Side-chain substitutions in a minibinder against an ester cyclase from Pedosphaera parvula

This site on the Pedosphaera parvula ester cyclase combines nonpolar side chains on a helix with neighbouring loops and strands where acidic and basic residues lie close together. A binder must cover the nonpolar surface while accommodating charges of both signs. Every structure and outcome here is computed rather than measured, with each sequence change judged from its modelled interface.

Target sequence: MRNGRTTLYNLMAKENATVVARWFEEVWNQGKVSTINELMAKDGLAYGLGAGPIHGPKGFLPFFQQIKSAFPDVNIKCEQFVTEGDLVATRWSATMTHGGHFLGKESTGKQVKTDGMSICRIRDGQILESWNNWDLHGVMQQLG

Starting minibinder, 84 residues: SEFKRLLKEALRDMIAEGDLTPEQLRALMAMAAEAVAGADDDQDNAPADEIEEQVPEPLKSVYRVIALLFLREKRERRERRERQ

Computed backbone of the complex, before any changes:
């Protein structure tokens, strides 16, 4: 079907999914702080990663540091992506080794697995909002 | 690249459909290039935001896809330099 607007819609959706894929790979798997600043909107909000929303790249950095300090080898795989308009959803899984202090537990050396889901709203190639849920309870049970 | 080829086809179709003029396309490309060039320049990205605000609403989706193409090309050039 020759419809320029529909083609543009599909191209934008694919590019938005690429932003989210880059976020997980570069921020978490590669530890690139520069990608936090590149891909999160300055006015962006991330929910579900702590007691309240995380505000912008500057607010995200302490959370990033907490996770990387506790689990330096965290490796996240985005298992599926679903796109609709400016939204990208992904189901992801993670493996990691408990190598530092985390939520009241000193390093145990245990390898753990967890999973989660994220929905990201993308504006102009950046994550404007994200809603995150992950199996933290399962992580804490594995840590003993 | 396939993204660039598909974007060119979509823009050609929009012009044929009357949703975009060649003059508008040239203006949007110039605006997107300016916005992308400024994004890495300094302490403040406000000029990029102000550029998009000047785009008429019916054309903002076109502008955004063009800007994304230019951002992808800029990243590819940076990655190639980092590997040399």
């Amino acid at each position: 079907m020759r419809n320029g607007r529909t083609t543009l819609y599909n191209l934008m959706a694919k590019e938005n999914a690429t932003v989210v894929a880059r976020w997980f790979e570069e921020v978490w798997n590669q530890g690139k702080v520069s990608t936090i600043n590149e891909l999160m909107a300055k006015d962006g909000l991330a929910y579900g990663l702590g007691a309240g929303p995380i505000h912008g790249p500057k607010g995200f950095l302490p959370f990033f540091q907490q996770i990387k300090s506790a689990f330096p080898d965290v490796n996240i795989k985005c298992e599926q992506f679903v796109t609709e308009g400016d939204l990208v959803a992904t189901r992801w899984s993670a493996t990691m080794t408990h190598g530092g202090h985390f939520l009241g537990k000193e390093s145990t050396g245990k390898q753990v697995k967890t999973d989660g889901m994220s929905i990201c709203r993308i504006r102009d190639g950046q994550i404007l909002e994200s809603w995150n849920n992950w199996d933290l309870h399962g992580v804490m049970q594995q840590l003993g | 690249s396939e993204f660039k080829r598909l974007l060119k086809e979509a823009l050609r179709d929009m012009i044929a459909e009357g949703d975009l003029t060649p003059e508008q396309l040239r203006a949007l490309m110039a605006m997107a290039a300016e916005a992308v060039a400024g994004a890495d320049d300094d302490q403040d990205n406000a000029p990029a935001d102000e550029i998009e605000e000047q785009v008429p609403e019916p054309l903002k989706s076109v502008y955004r896809v063009i800007a994304l193409l230019f951002l992808r090309e800029k990243r590819e050039r940076r990655e190639r330099r980092e590997r040399q």

Each variant is made from the best design so far, initially the starting design. Substituted residues always belong to the binder.

With tyrosine in place of Phe3 and aspartate in place of Arg75, the predicted interface is likely worse than the starting one. Phe3, in helix 1, originally rests against target Leu11, and Arg75, in helix 4, lies against the similarly charged target Arg22. The variant cannot be placed reliably, so any benefit from reversing that charge remains unseen.

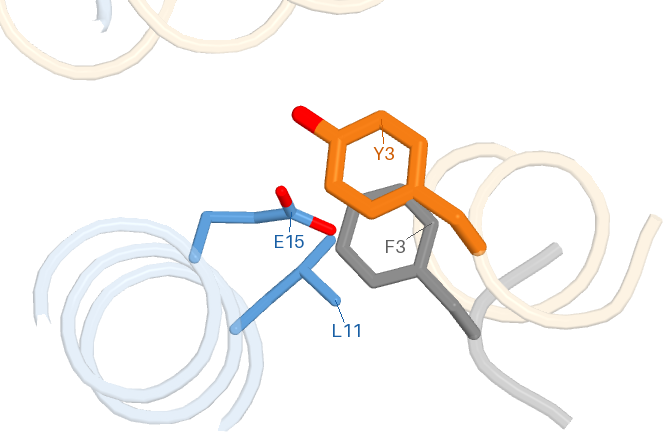
Tyrosine in place of Phe3 near target Leu11 and Glu15, with the old side chain gray, the new one orange and target residues blue. Dashes in these pictures mark polar contacts in a single prediction; the text follows the consensus of the predictions, so the two can differ.

The variant with glutamine in place of Met14 and lysine in place of Arg64 is predicted to bind less tightly than the starting design. Met14 in helix 1 covers target Gly4 and Arg5, while Arg64 in helix 4 forms a salt bridge with target Asp124. Added polarity or shorter reach could be responsible, but the new contacts are uncertain.

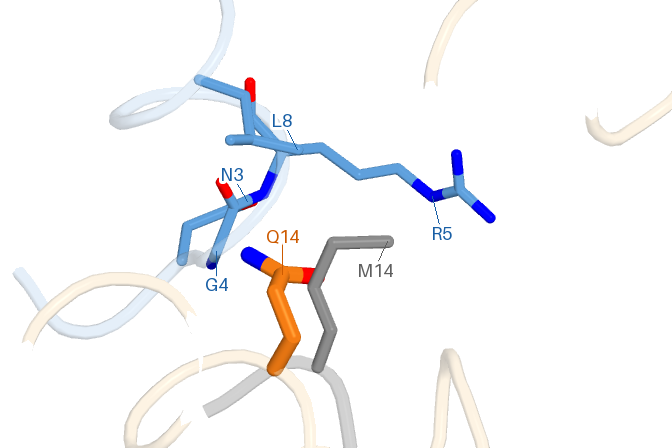
Glutamine in place of Met14, overlaid on the earlier pose near target Gly4, Arg5 and Leu8.

The binder bearing valine in place of Leu7 and tyrosine in place of Ala10 is expected to hold the target less well. In helix 1, Leu7 meets target Leu11, and Ala10 fits against target Thr7 and Leu8. No dependable arrangement emerges, perhaps because shrinking one side chain and enlarging the other spoils the fit between helices.

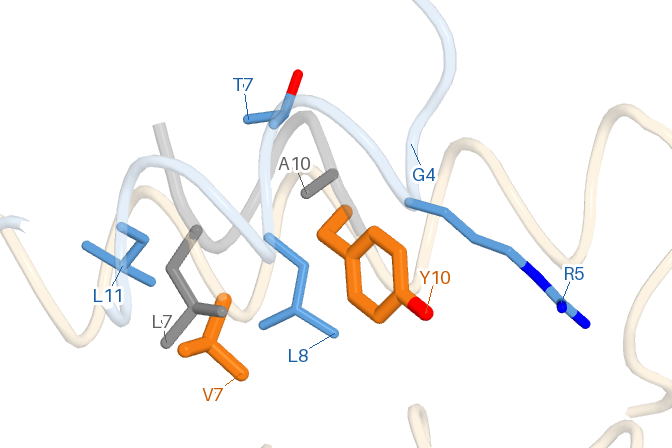
Valine in place of Leu7 and tyrosine in place of Ala10, near target Thr7, Leu8 and Leu11.

Carrying methionine in place of Asp19 and tyrosine in place of Glu52, the modelled complex appears less stable. The pair removes both a salt bridge from loop residue Asp19 to target Arg5 and a possible repulsion between Glu52, in helix 3, and target Asp124. The new geometry is unresolved, and the effects cannot be separated.

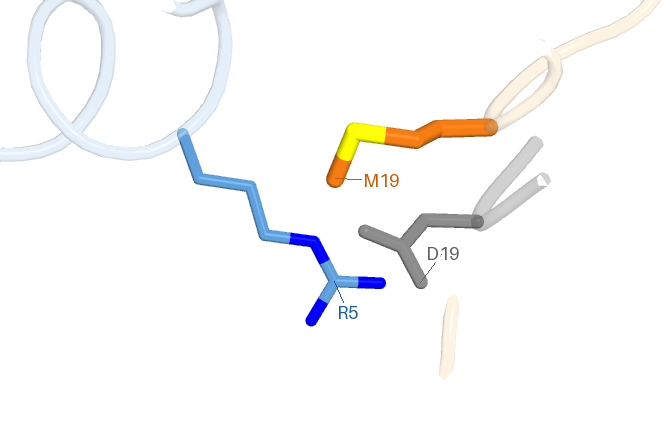
Methionine in place of Asp19, near target Arg5.

For glutamine in place of Asn45 and arginine in place of Glu52, both in helix 3, the predicted interface is likely equal to the starting one. Asn45 has no steady partner, and glutamine only grazes the target. Arg52 pairs with target Asp124 but also approaches target Arg123, so attraction and repulsion may cancel. Neither substitution is kept.

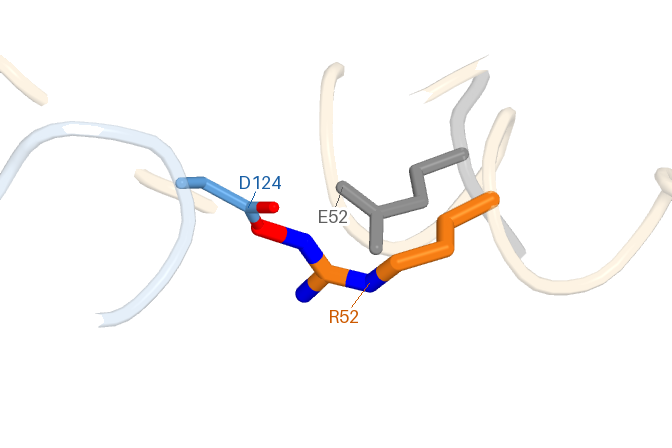
Arginine in place of Glu52, near target Asp124.

The variant with methionine in place of Phe3 and asparagine in place of Glu17 has weaker predicted binding. Its position on the target is uncertain. Glu17, in helix 1, originally only brushes target Arg2, Asn3 and Gly4, so losing the aromatic ring against target Leu11 is a plausible, though unisolated, cause.

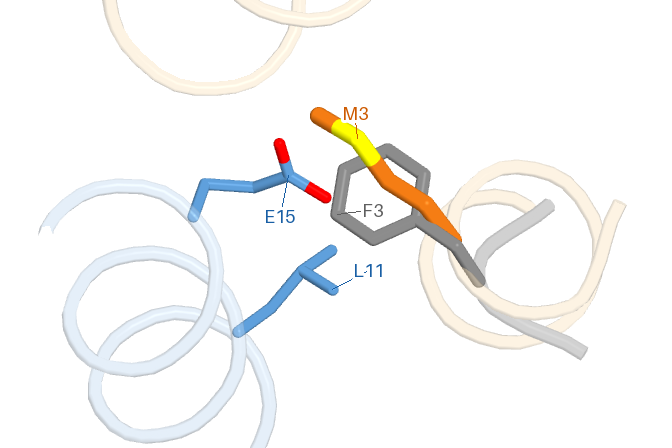
Methionine in place of Phe3, near target Leu11 and Glu15.

The binder bearing threonine in place of both Leu7 and Asp19 is predicted to adhere less well. Threonine offers less nonpolar surface to target Leu11 and no charge to target Arg5. Either loss could matter, and there is no trustworthy bound structure to distinguish them.

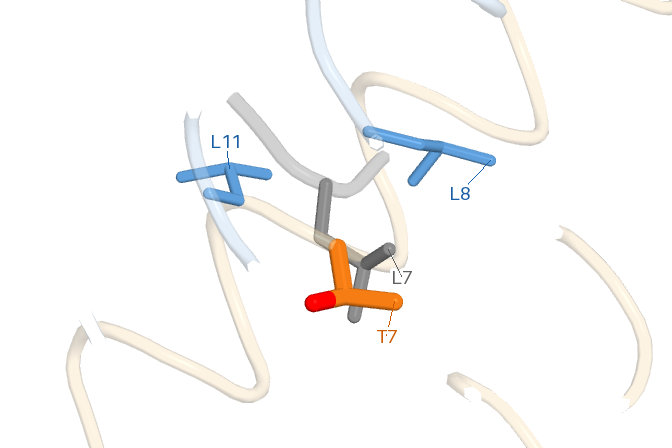
Threonine in place of Leu7, near target Leu8 and Leu11.

With leucine in place of Ala10 alone, the computed complex appears less stable. The binder loses its well-defined placement. Alanine's methyl group sits against target Thr7 and Leu8, and this result, like the earlier one involving tyrosine, suggests little room for more.

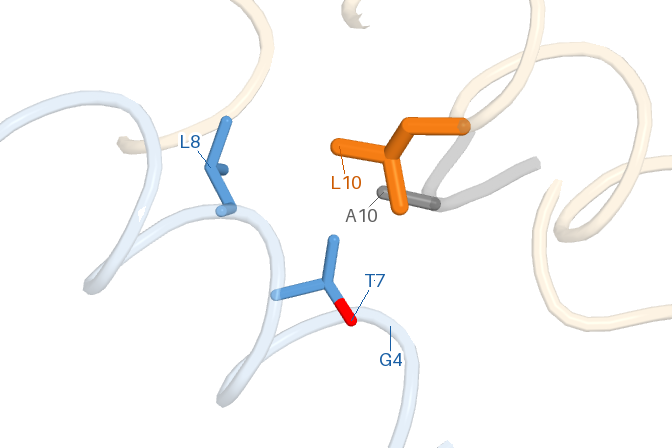
Leucine in place of Ala10, near target Gly4, Thr7 and Leu8.

For arginine in place of Phe3, the predicted interface is likely worse. No new contacts can be assigned, but a charged group is presumably a poor partner for target Leu11. All three replacements of Phe3 are consistent with a preference for a nonpolar ring.

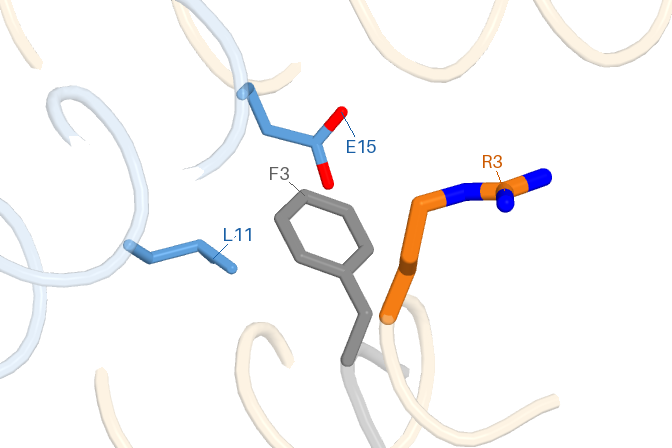
Arginine in place of Phe3, near target Leu11 and Glu15.

The variant with glycine in place of Leu6 and methionine in place of Arg64 is expected to bind less tightly. Glycine removes a side chain that touches target Leu11 and may loosen helix 1, while methionine cannot form the salt bridge to target Asp124. The variant has no clear docking arrangement.

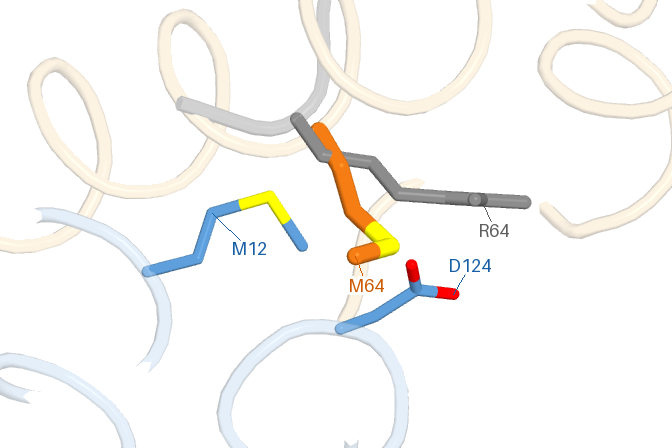
Methionine in place of Arg64, near target Met12 and Asp124.

The binder bearing tyrosine in place of Arg64 is predicted to hold the target less well. Its contacts are uncertain, and tyrosine cannot supply a countercharge to target Asp124. Since the lysine variant also fares poorly, arginine's shape may matter alongside its charge, although that variant has a second substitution.

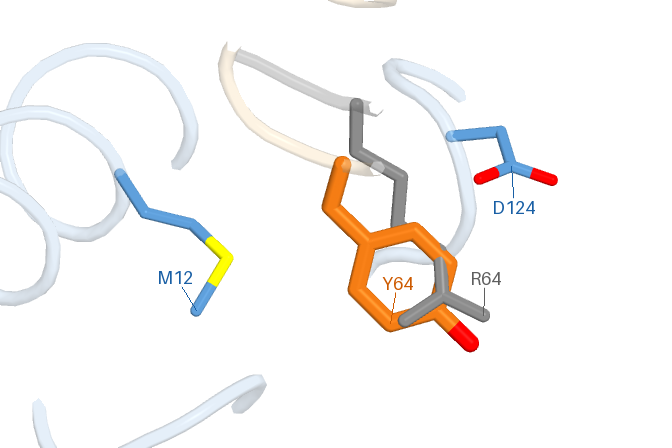
Tyrosine in place of Arg64, near target Met12 and Asp124.

Carrying tyrosine in place of Met14 and lysine in place of Leu68, the modelled complex appears less stable than the starting one. Leu68 in helix 4 originally lies against target Met12 and Glu15. A charge there, or a rigid ring beside target Gly4, may fit poorly, but the structure is too uncertain to tell.

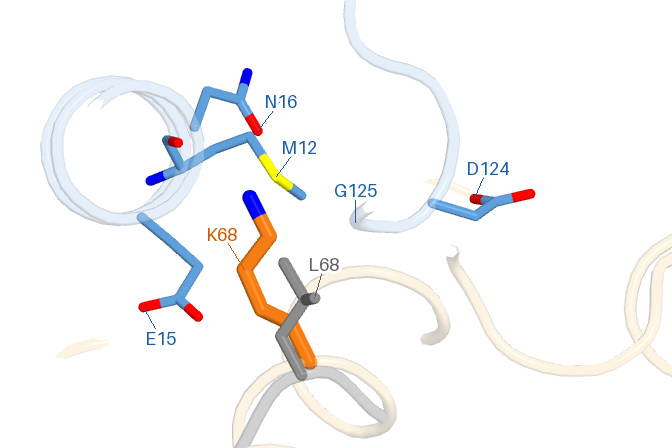
Lysine in place of Leu68, overlaid on the earlier pose near target Met12, Glu15 and Asp124.

With arginine in place of Asp49, the predicted interface is likely far better than the starting one. Asp49, in helix 3, has no steady contact, whereas arginine forms a salt bridge with target Asp43 and leans on target Leu128. Nearby, the backbone of binder Gln43 gains a hydrogen bond to target Gln126, and binder Asn45 gains one to the backbone of target Asp124. Replacing a negative charge near these acidic residues may let this whole segment settle. This variant becomes the best design so far.

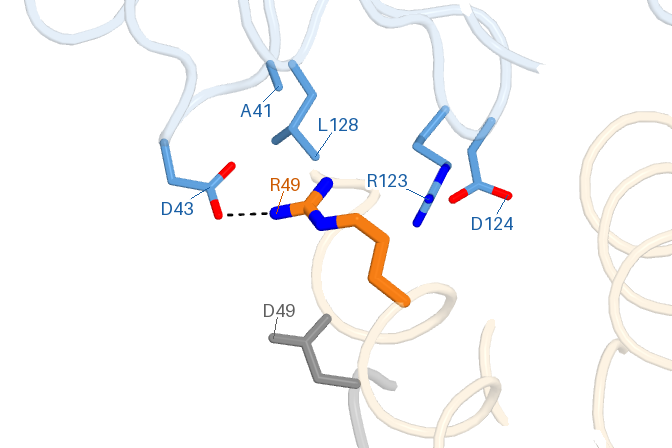
Arginine in place of Asp49 near target Asp43, Asp124 and Leu128, with the old binder overlaid on the new pose.

The variant with serine in place of Asp19 and isoleucine in place of Val65 is predicted to bind less tightly than the best design so far. Position 19 only skims target Arg5 with either residue. In helix 4, Ile65 keeps valine's contacts with target Leu8 and Met12 and adds Leu11, but binder Gln43 loses its hold on target Asn37, Glu38 and Gln126. The extra bulk may shift the binder.

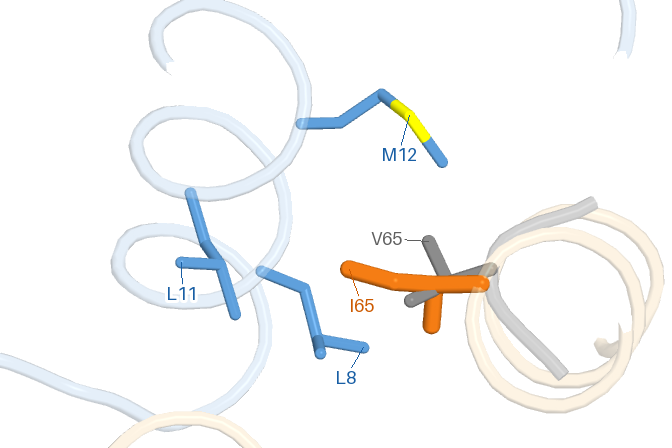
Isoleucine in place of Val65, near target Leu8, Leu11 and Met12.

The binder bearing isoleucine in place of Ala48 and methionine in place of Ser61 is expected to hold the target better than the best design so far. Both original residues scarcely reach the target. Ile48, in helix 3, now rests on target Asp124, and Met61, in helix 4, spreads across target Leu8, Tyr9 and Met12, although binder Asn45 loses its packing against target Asp124. Greater burial of nonpolar surface probably helps, and both substitutions are carried forward without separate credit.

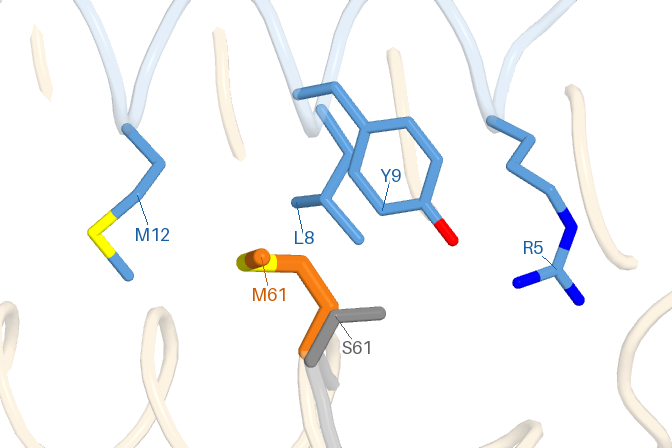
Methionine in place of Ser61, near target Leu8, Tyr9 and Met12.

Carrying tryptophan in place of Arg49, the computed complex appears about as stable as that of the best design so far. Tryptophan lies against target Arg123, giving up arginine's contacts with target Asp43 and Leu128. The salt bridge thus seems replaceable, and the earlier gain may owe much to removing aspartate or adding a large side chain. Arginine stays.

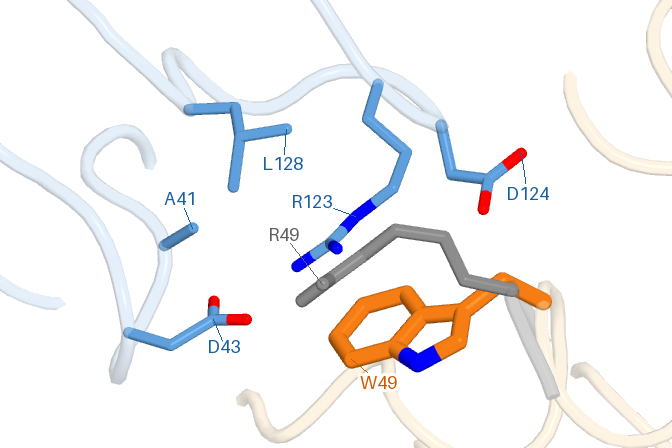
Tryptophan in place of Arg49, near target Asp43, Arg123 and Leu128.

For lysine in place of Leu6 and glycine in place of Val65, the predicted interface is likely better than that of the best design so far. Lysine preserves the contact with target Leu11 but nears the like charge of target Lys14, while glycine surrenders most of valine's packing. These local contacts do not explain the gain. Elsewhere, binder Phe3 reaches target Met12 and binder Asn45 again lies against target Asp124, so less bulk at position 65 may allow closer seating. Both substitutions are kept.

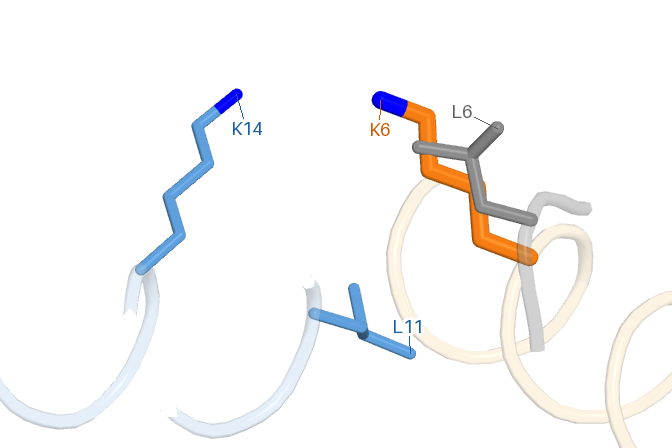
Lysine in place of Leu6, near target Leu11 and Lys14.

The variant with aspartate in place of Asn45 and glutamate in place of Val62 has weaker predicted binding than the best design so far. Asp45 forms a salt bridge with target Arg123, and Glu62 in helix 4 forms one with target Arg5, where valine only grazes target Leu8. However, Asp45 gives up asparagine's hydrogen bonds to target Asp124 and Gln126 and brings its charge beside that Asp124, while binder Arg49 loses its bridge to target Asp43. These costs may outweigh the new pairings.

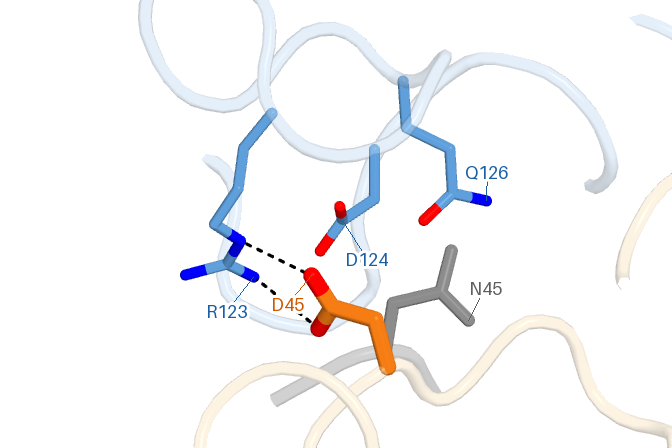
Aspartate in place of Asn45, near target Arg123, Asp124 and Gln126.

The binder bearing arginine in place of Gln43 is predicted to adhere about as well as the best design so far. This loop position loses a hydrogen bond to the backbone of target Glu38 but still touches that residue. Its own backbone remains bonded to target Gln126, which may explain the tolerance. Glutamine is retained.

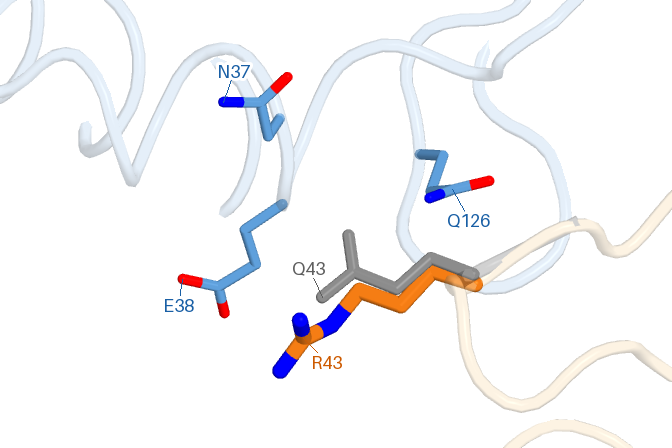
Arginine in place of Gln43, near target Asn37, Glu38 and Gln126.

The best design overall carries Lys6, Ile48, Arg49, Met61 and Gly65. Its interface is modelled with confidence and is predicted to be far better than the starting one.

Final sequence: SEFKRKLKEALRDMIAEGDLTPEQLRALMAMAAEAVAGADDDQDNAPIREIEEQVPEPLKMVYRGIALLFLREKRERRERRERQ

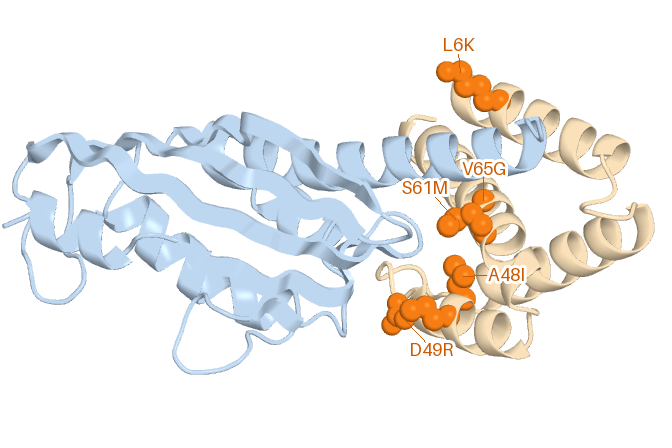
The final complex, with the target pale blue, the binder pale orange and side chains that differ from the start as orange spheres.

Along the target helix bearing Leu8, Leu11 and Met12, the predictions favor a closely fitted, largely nonpolar binder face: phenylalanine at position 3, a small alanine at 10, and methionine at 61, supported by Met14 and Leu68. Binder Arg72 and Arg75 border this face with salt bridges to target Glu15 and Glu38. Glycine at 65 is favored together with lysine at 6, and Met61 together with Ile48, though none of these four is tested alone.

Around target Asp43, Asp124 and Gln126, the predictions favor a large, nonacidic residue at binder position 49, a neutral hydrogen-bonding asparagine at 45 and nonpolar packing at 48. They also favor keeping binder Arg64, although it ends up against target Arg123 without its original salt bridge. They weigh against bulk at position 10 and possibly 65, arginine at 3, aspartate at 49, and new charge pairs that come at the expense of existing hydrogen bonds and packing.